User: How can a nanobody cover exposed hydrophobic side chains on a protein while accommodating the charged ones beside them? The target is an AhpC/TSA family protein from Sphingomonadaceae, possibly one domain of it.

Target: MFGGHETHSCQSLLGWRQQAHIRVMIHAATLDVLADCEQTSPKWANLFQDVVDRLRHHGAGAKAPRVGERFPDFALPNEEGRYRTLYEMLGDGPVVLSFNRGGWCPYCRRELADWALHSSKLASLHARFVAVVPEVDGRLAILRDLLGGGAEVLCDVDHGVALRSGLAFRSDPELRRRYLECGLDLREIYGSDSWFLTVPATFAIDRSGIVRFAFVEPDFRLRADPGEVIAAFS

Starting nanobody: QVQLVESGGGLVQPGGSLRLSCVDSRSIISVSLINWYRQAPGKERELVAALDSGDDARYADSVKGRFTISRDNAKNTVYLQMRDLKPEDTAVYYCNLFNPRDYQLDPWGQGTQVTVSS

The two are predicted to dock like this:
């Protein structure tokens, strides 16, 4: 039985904001400072650098769409469970498409806040920021709130779109143990026993579906500069 | 439960300065993504400044160079120092935390009104 009880979904838990608030408050004491988990302990810094080095050596992300290529269509559910396609969104204007690891990741939170800070500039270009995030059980709604109006957050069900785009890898047992030691159970966060992680990536996609900017980075600590991404639409 | 309480707003002339404060009784500002939003009448709430746990500050273009986000962990307080205020900065300002322990932004407080009148 993958993903626990096949009842996991990308939308908020069934219509009960009160239930979501109670669950969130109960979990507050169980999460650590996640930057310390991945970087600040000398014992563990080498573990994460080794992961990055292996991904780089094996060409992680090499199959992702490149500048000048057409980004393949996909359909993913938003925080309300309603499916959205890339080309439906492109009908309304250009898209900045970001694949990331989710709100548990401090680098992803910083990236998403940075894009939220660029919302007026995106609106002036009739462009939309779209985050593709593998988190389930109401977590997309939290990221949607961070991003604000005009942005979309889509659930990458079982990492399916990231995998097809060459933007995911399976974590090894030592990495899994380290996350669990930090209080992070990615199986619960992602609704799957697979232990996939997303390789962060950002694409500027014009209305015809052509990639104008691509940033694919095996080092999860590095993210595209929104100013450079937006400039690609000029 | 625990609330963020904004203060320091007021009426100011163009070119003036204000320092907004936000007090957090939970003592978690050191591990949170700290955000300042504003909402002008008839407009959507917009993020204007963010400060991560590593003290990397980011700003909307409309306020860059004029606003400074900071925190004082000993006082459990987050600040937004606003300088060279303009009429378009008139809004209710809200602070909010993205709490990594429970994957949420806090509930919105009452905010603090900033009015820049010429």
């Amino acid at each position: 039985m993958f993903g626990g009880h096949e009842t996991h979904s990308c939308q908020s838990l069934l219509g009960w904001r009160q239930q979501a608030h109670i669950r969130v408050m109960i979990h507050a004491a169980t999460l650590d400072v996640l930057a310390d988990c991945e970087q600040t302990s000398p014992k563990w810094a080498n573990l994460f650098q080794d992961v990055v080095d292996r991904l780089r050596h094996h060409g992680a992300g090499a199959k992702a769409p490149r500048v000048g290529e057409r980004f393949p269509d996909f359909a993913l559910p938003n925080e309300e469970g309603r499916y959205r396609t890339l080309y439906e969104m492109l009908g309304d204007g250009p898209v900045v498409l970001s694949f990331n690891r989710g709100g548990w990741c401090p680098y992803c939170r910083r990236e998403l806040a940075d894009w939220a800070l660029h919302s007026s500039k995106l609106a002036s270009l009739h462009a939309r920021f779209v985050a593709v995030v593998p988190e389930v059980d109401g977590r997309l709604a939290i990221l949607r709130d961070l991003l604000g109006g005009g942005a979309e957050v889509l659930c990458d069900v079982d990492h399916g779109v990231a995998l097809r785009s060459g933007l995911a890898f399976r974590s090894d047992p030592e990495l899994r143990r380290r996350y669990l030691e930090c209080g992070l159970d990615l199986r619960e966060i992602y609704g799957s026993d697979s232990w996939f992680l997303t390789v962060p990536a950002t694409f500027a996609i014009d209305r015809s579906g052509i990639v104008r900017f691509a940033f694919v980075e095996p080092d999860f600590r590095l993210r595209a500069d929104p100013g450079e991404v937006i400039a690609a639409f000029s | 439960q625990v609330q963020l309480v904004e203060s320091g707003g007021g009426l100011v002339q163009p070119g003036g300065s204000l320092r907004l404060s936000c007090v957090d009784s939970r003592s978690i500002i050191s591990v949170s993504l700290i955000n300042w939003y504003r909402q002008a009448p008839g407009k959507e709430r917009e993020l204007v400044a963010a400060l991560d746990s590593g003290d990397d500050a980011r700003y909307a273009d409309s306020v860059k160079g004029r606003f400074t986000i900071s925190r004082d962990n000993a006082k459990n307080t987050v600040y937004l120092q606003m300088r060279d205020l303009k009429p378009e900065d008139t809004a209710v300002y809200y602070c909010n935390l993205f709490n990594p322990r429970d994957y949420q932004l806090d509930p919105w407080g009452q905010g603090t009104q900033v009015t820049v009148s010429s």

Advisor: In general, it must bury nonpolar surface while leaving each charge with water or a partner. All structures and binding outcomes here are computed predictions, not measurements. Each mutant is built on and compared with the reference, the best design so far. Numbering is sequential along each chain, not an antibody scheme, and residues are the binder's unless marked as the target's.

User: What do D52A and Y59F in CDR2 do?

Advisor: They are predicted to be neutral, so the start remains the reference. Alanine gives up the salt bridge to target R110, and L33 loses its packing against target L146. D56 also pairs with that arginine, which may make D52 dispensable. Either ring at 59 only grazes target L117.

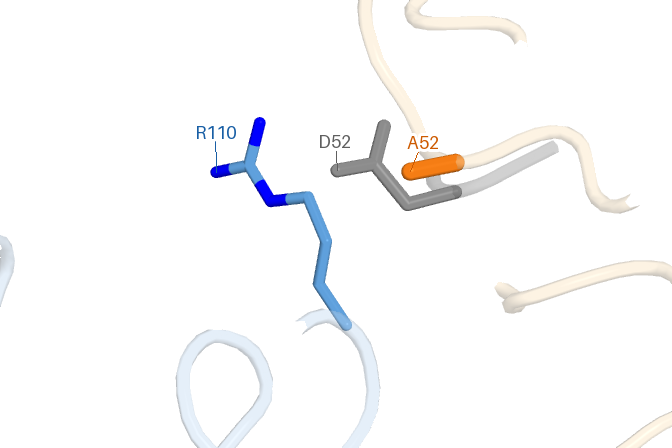
D52A beside target R110, with the old side chain gray, the new one orange and the target blue. These views use one predicted model apiece and draw its polar contacts as dashes; some don't hold up in repeat predictions, and the text doesn't count them.

User: What about R101S and D102S in CDR3?

Advisor: This mutant ranks lower. R101 only brushes target H27, A28 and L31, whereas S101 rests against target I26. Position 102 stays marginal. These contacts don't explain the decline.

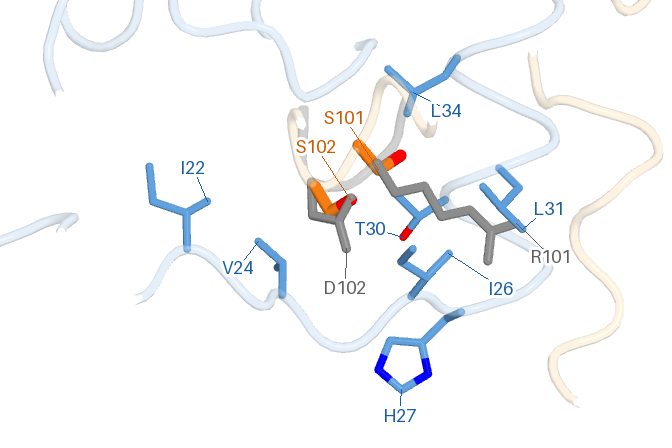
R101S and D102S near target I22, I26 and H27.

User: And D102G with Y103G, in the same loop?

Advisor: Predicted binding is far weaker, and the model cannot place the nanobody reliably. D102 hardly reaches the target, but Y103 lies against target L31, W104, R139 and I189. Losing that ring, loosening the loop with glycines, or both could be responsible.

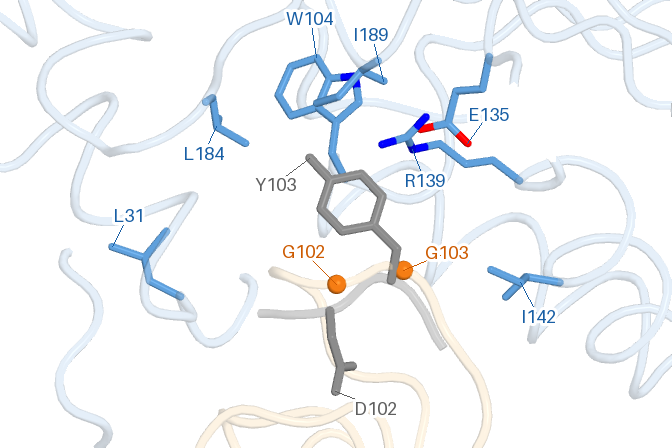
D102G and Y103G, with target L31, W104, R139 and I189.

User: How does V31W in CDR1 fare with F98T in CDR3?

Advisor: The pair is expected to hurt. W31 gains a contact with target L31, but where F98 fits against target G103, R109, I142 and L143, the smaller threonine only skims the surface. The pose shifts, and L105 trades target L146 for I142. Neither substitution can be blamed alone.

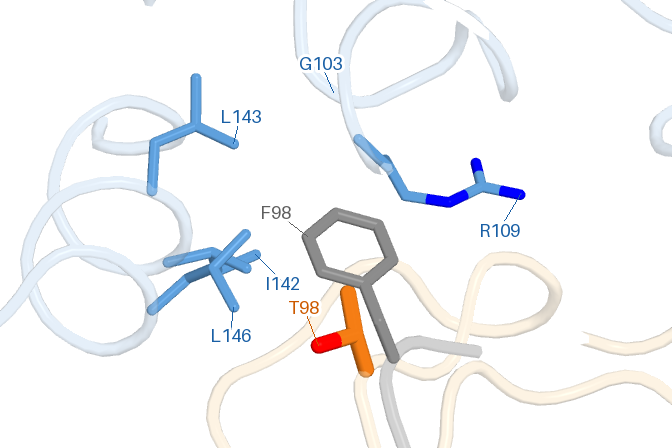
F98T among target G103, R109, I142, L143 and L146.

User: What happens with Y59F in CDR2 and P100W in CDR3?

Advisor: Predicted binding is far stronger, and this becomes the reference. Proline scarcely meets the target, while tryptophan nestles against target C37, W104, R109 and L184. In the shifted pose, V31 meets target L34 and A35 and S53 hydrogen-bonds to target E38, though Q104 leaves target I142. F59 remains peripheral and appeared earlier in a neutral pair, so burial of the large indole is a plausible explanation, although P100W is not tested alone.

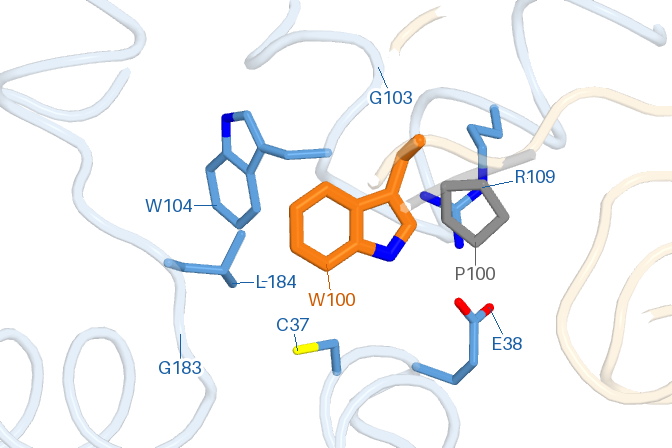
P100W near target C37, W104, R109 and L184, with the old binder laid onto the new pose.

User: From there, what about F59L and F98Y?

Advisor: This mutant ranks far lower. F98 contacts target G103, R109, I142 and L146, and tyrosine keeps only I142, perhaps because its hydroxyl is hard to accommodate. The binder moves, losing the new V31 and S53 contacts. Position 59 still just grazes target L117.

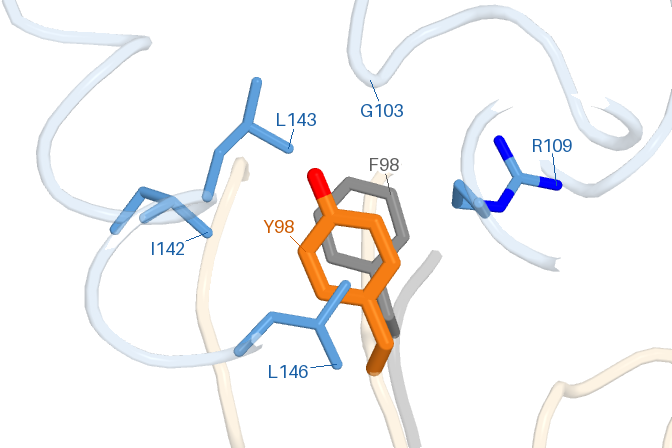
F98Y beside target G103, R109, I142 and L146.

User: And F59L with L33Y in CDR1?

Advisor: That is predicted to be deleterious. L33 sits against target A113 and L146, while tyrosine lies on target R109 instead. Y103 gains target W104, but V31 loses packing and S53 its hydrogen bond. With 59 still marginal, the bulkier ring at 33 may be disturbing its neighbors.

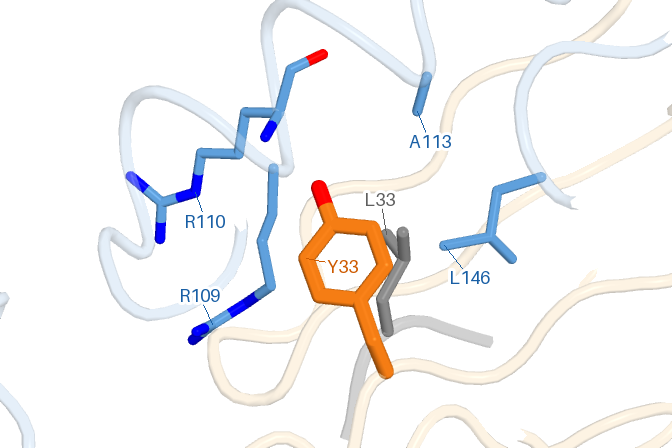
L33Y near target R109, A113 and L146.

User: What do S27G and N35R in CDR1 do?

Advisor: They make binding less likely, by the model. Glycine drops faint contacts with target H27 and L31. R35, like the asparagine, makes only glancing contact, and it brings a positive charge near target R109, which may be unfavorable. The shifted pose adds hydrogen bonds from E46 and R58 but costs V31 and F98 some packing.

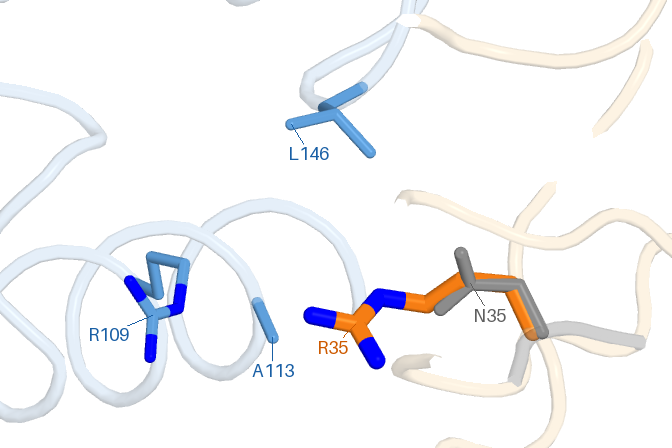
N35R near target R109, A113 and L146, with the old binder laid onto the new pose.

User: How about R58M in CDR2 with F98P?

Advisor: Predicted binding is much weaker. Methionine stays against target R110 and D114 but cannot keep arginine's salt bridge to the latter. Proline makes none of F98's contacts steadily and may distort CDR3. The binder shifts, and V31 loses its packing while I28 and W100 gain some. Methionine's own effect cannot be separated out.

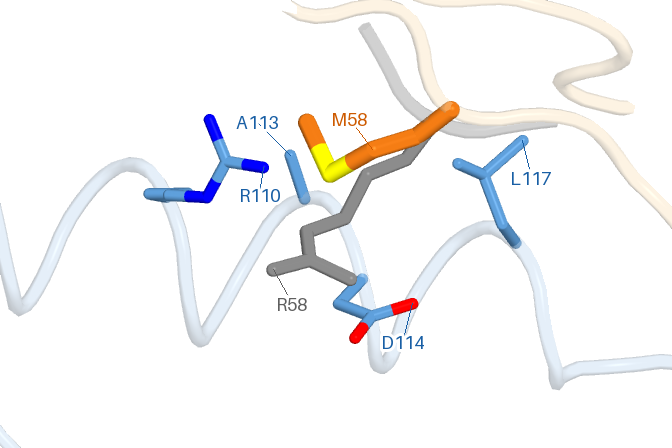
R58M beside target R110, A113, D114 and L117.

User: What about R58L with F59Y?

Advisor: This mutant ranks higher and becomes the reference, with the original tyrosine back at 59. R58 pairs with target D114 but also sits near the like charge of target R110. Leucine lies against both and extends to target A113 and L117, while framework D61 gains a salt bridge to target K121. Less repulsion and better coverage of this helix plausibly outweigh the lost ion pair. Y59 remains at the edge.

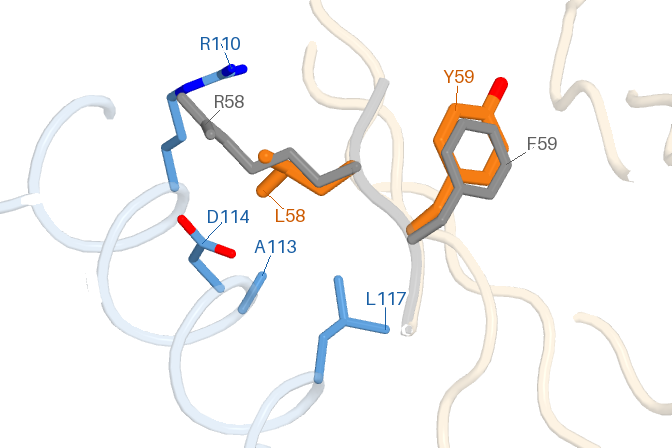
R58L and F59Y along target R110, A113, D114 and L117.

User: What follows from N99Y and R101K in CDR3?

Advisor: They are expected to hurt. In this reference R101 rests on target I26 and L34, whereas lysine only brushes target G183 in a shifted pose. N99 has no stable contact, and tyrosine hardly reaches target V24, so it probably offers little compensation.

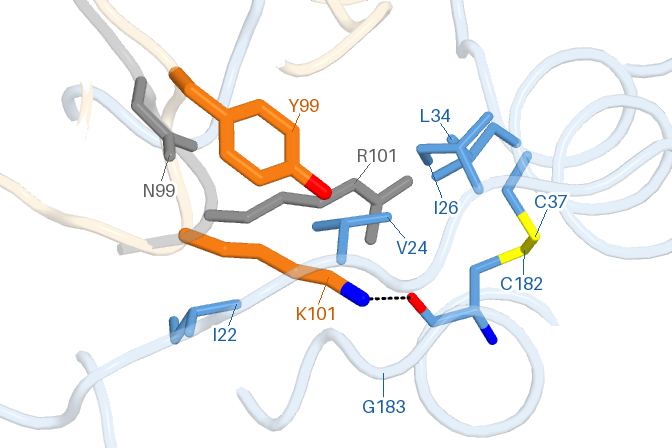
N99Y and R101K near target V24, I26, L34 and G183.

User: And L58K with Y103R?

Advisor: The mutant is far less likely to bind, by the model. Lysine keeps target D114 and L117 but loses R110 and A113. Residue 103 leaves target R139 and I142 for target L184 and a hydrogen bond to the backbone of target G183. The pose moves, costing V31 and S53 their contacts. Both substitutions put positive charge where a target arginine was the partner, so repulsion may contribute.

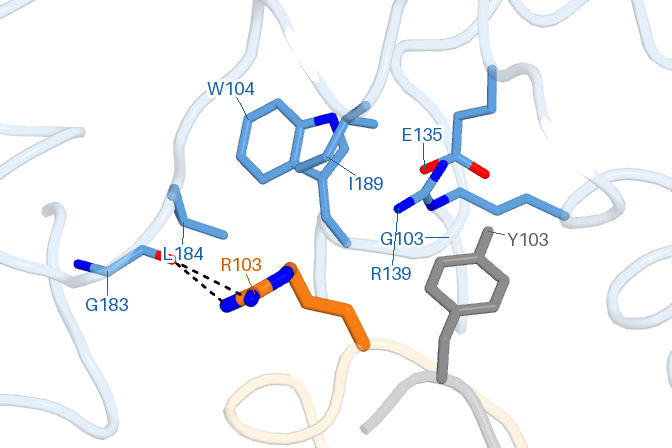
Y103R among target R139, G183 and L184.

User: What about D56S and L58I in CDR2?

Advisor: They are predicted to be strongly deleterious. Serine reduces the salt bridge with target R110 to a hydrogen bond, while isoleucine touches the same residues as leucine. S53, W100 and R101 also lose contacts. The missing charge is a reasonable suspect, but isoleucine's different branching could matter too.

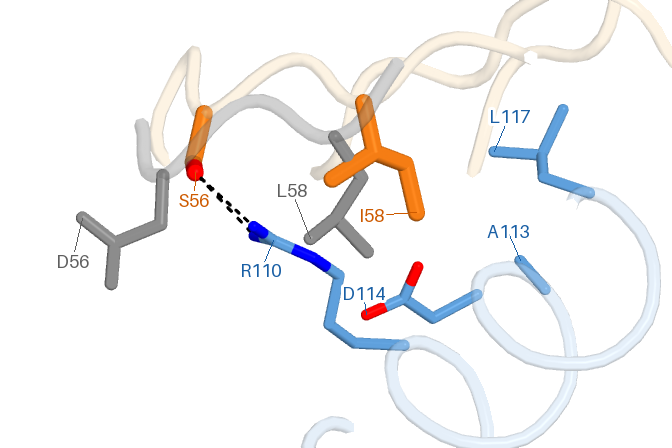
D56S and L58I beside target R110, A113, D114 and L117.

User: How do S27Y and V31W in CDR1 fare?

Advisor: They rank far lower. Y27 loses serine's faint touch on target L31. W31 keeps target L34 but exchanges target L31 for E38. I28 picks up that leucine, and Y103 loses target I142. Both mutants containing W31 fall behind, suggesting that a compact side chain fits better, though neither isolates it.

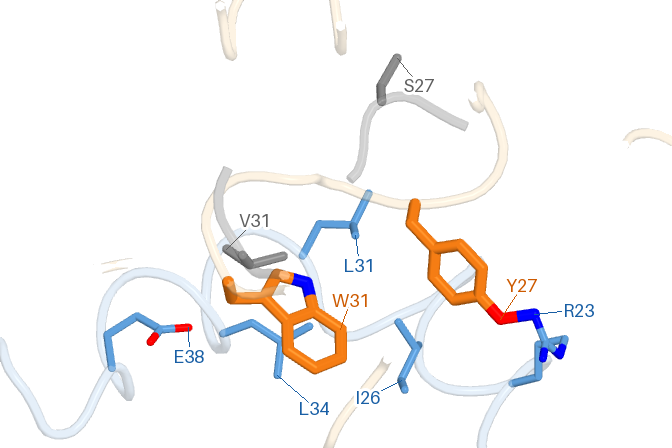
S27Y and V31W near target L31, L34 and E38.

User: What about Y59W with Y103N?

Advisor: Predicted binding is weaker. Even tryptophan at 59 only skims target L117. Asparagine keeps target R139 but not I142, perhaps for lack of reach. As the pose shifts, V31 leaves target L34 and S53 loses its bond to target E38.

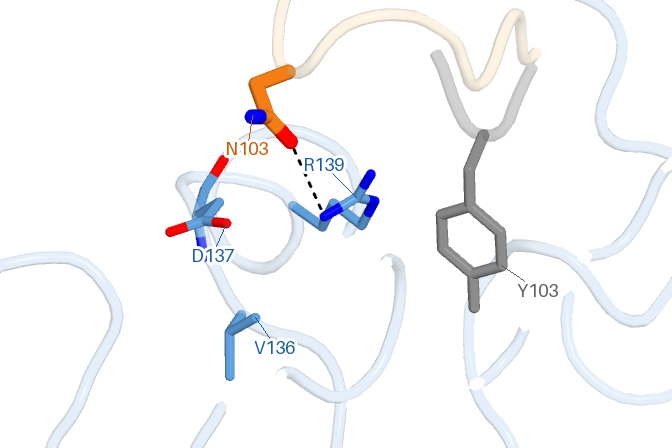
Y103N near target V136, D137 and R139, with the old binder laid onto the new pose.

User: And F98N with Y103Q?

Advisor: The pair is predicted to be neutral, so the reference stays. N98 retains only light contact with target R109, I142 and L146. Q103 loses target I142 but lies along target R139 and hydrogen-bonds to it. That bond may offset the lost packing, though the contacts don't fully explain how both rings can be spared.

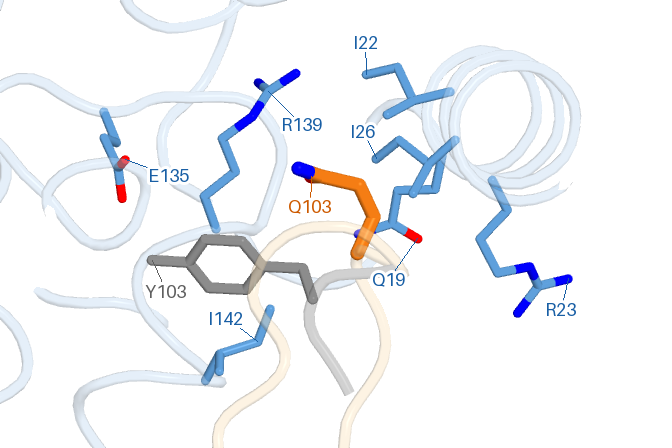
Y103Q beside target E135, R139 and I142.

User: What do L33M and L58F do?

Advisor: They are expected to hurt greatly. Methionine keeps target R109 and adds A113, but phenylalanine holds only target R110, losing A113, D114 and L117. The binder shifts, breaking D61's salt bridge and F98's contact with target G103. A rigid ring may follow this helix less well than leucine.

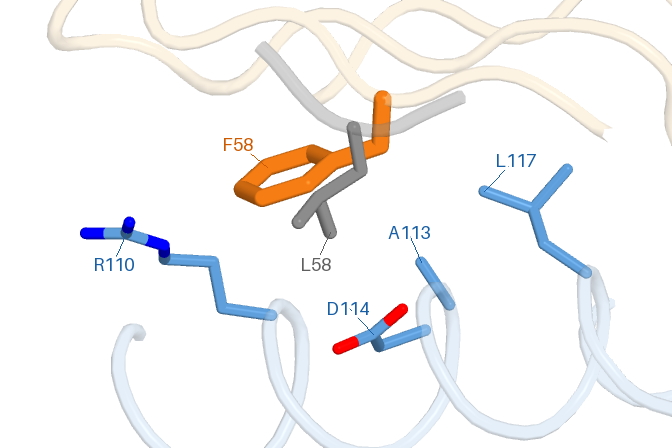
L58F beside target R110, A113, D114 and L117.

User: Which design is best overall?

Advisor: It is the one carrying R58L and P100W, Y59F having been reversed. Its predicted binding is far stronger than the start's, and its interface is modelled with confidence.

Final nanobody: QVQLVESGGGLVQPGGSLRLSCVDSRSIISVSLINWYRQAPGKERELVAALDSGDDALYADSVKGRFTISRDNAKNTVYLQMRDLKPEDTAVYYCNLFNWRDYQLDPWGQGTQVTVSS

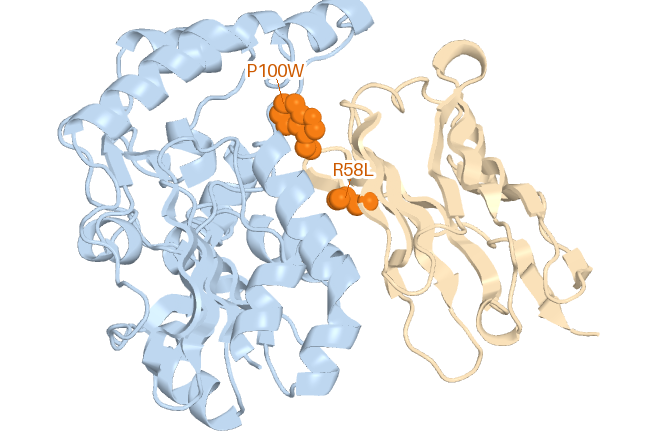
The final complex, with the target pale blue, the binder pale orange, and R58L and P100W as orange spheres.

User: What does this target want from a binder?

Advisor: The predictions favor a large aromatic at 100, against target W104 and L184, and leucine at 58, along the target helix from R110 to L117. Polar partners accompany that packing: D56 for target R110, D61 for target K121 and S53 for target E38. They also favor keeping a compact V31 on target L31 and L34, leucine at 33 on target R109, and R101 on target I26 and L34.

F98 and Y103 cover the surface around target I142, alongside L105, although asparagine at 98 with glutamine at 103 ranks about as well. Position 59 makes little contact whatever its side chain.

The predictions disfavor aromatic bulk at 31, 33 or 58, positive charge at 35, 58 or 103 near the target's arginines, loss of the acid at 56, paired glycines at 102 and 103, and tyrosine, threonine or proline at 98. Because the substitutions come in pairs, each single-position preference remains an inference.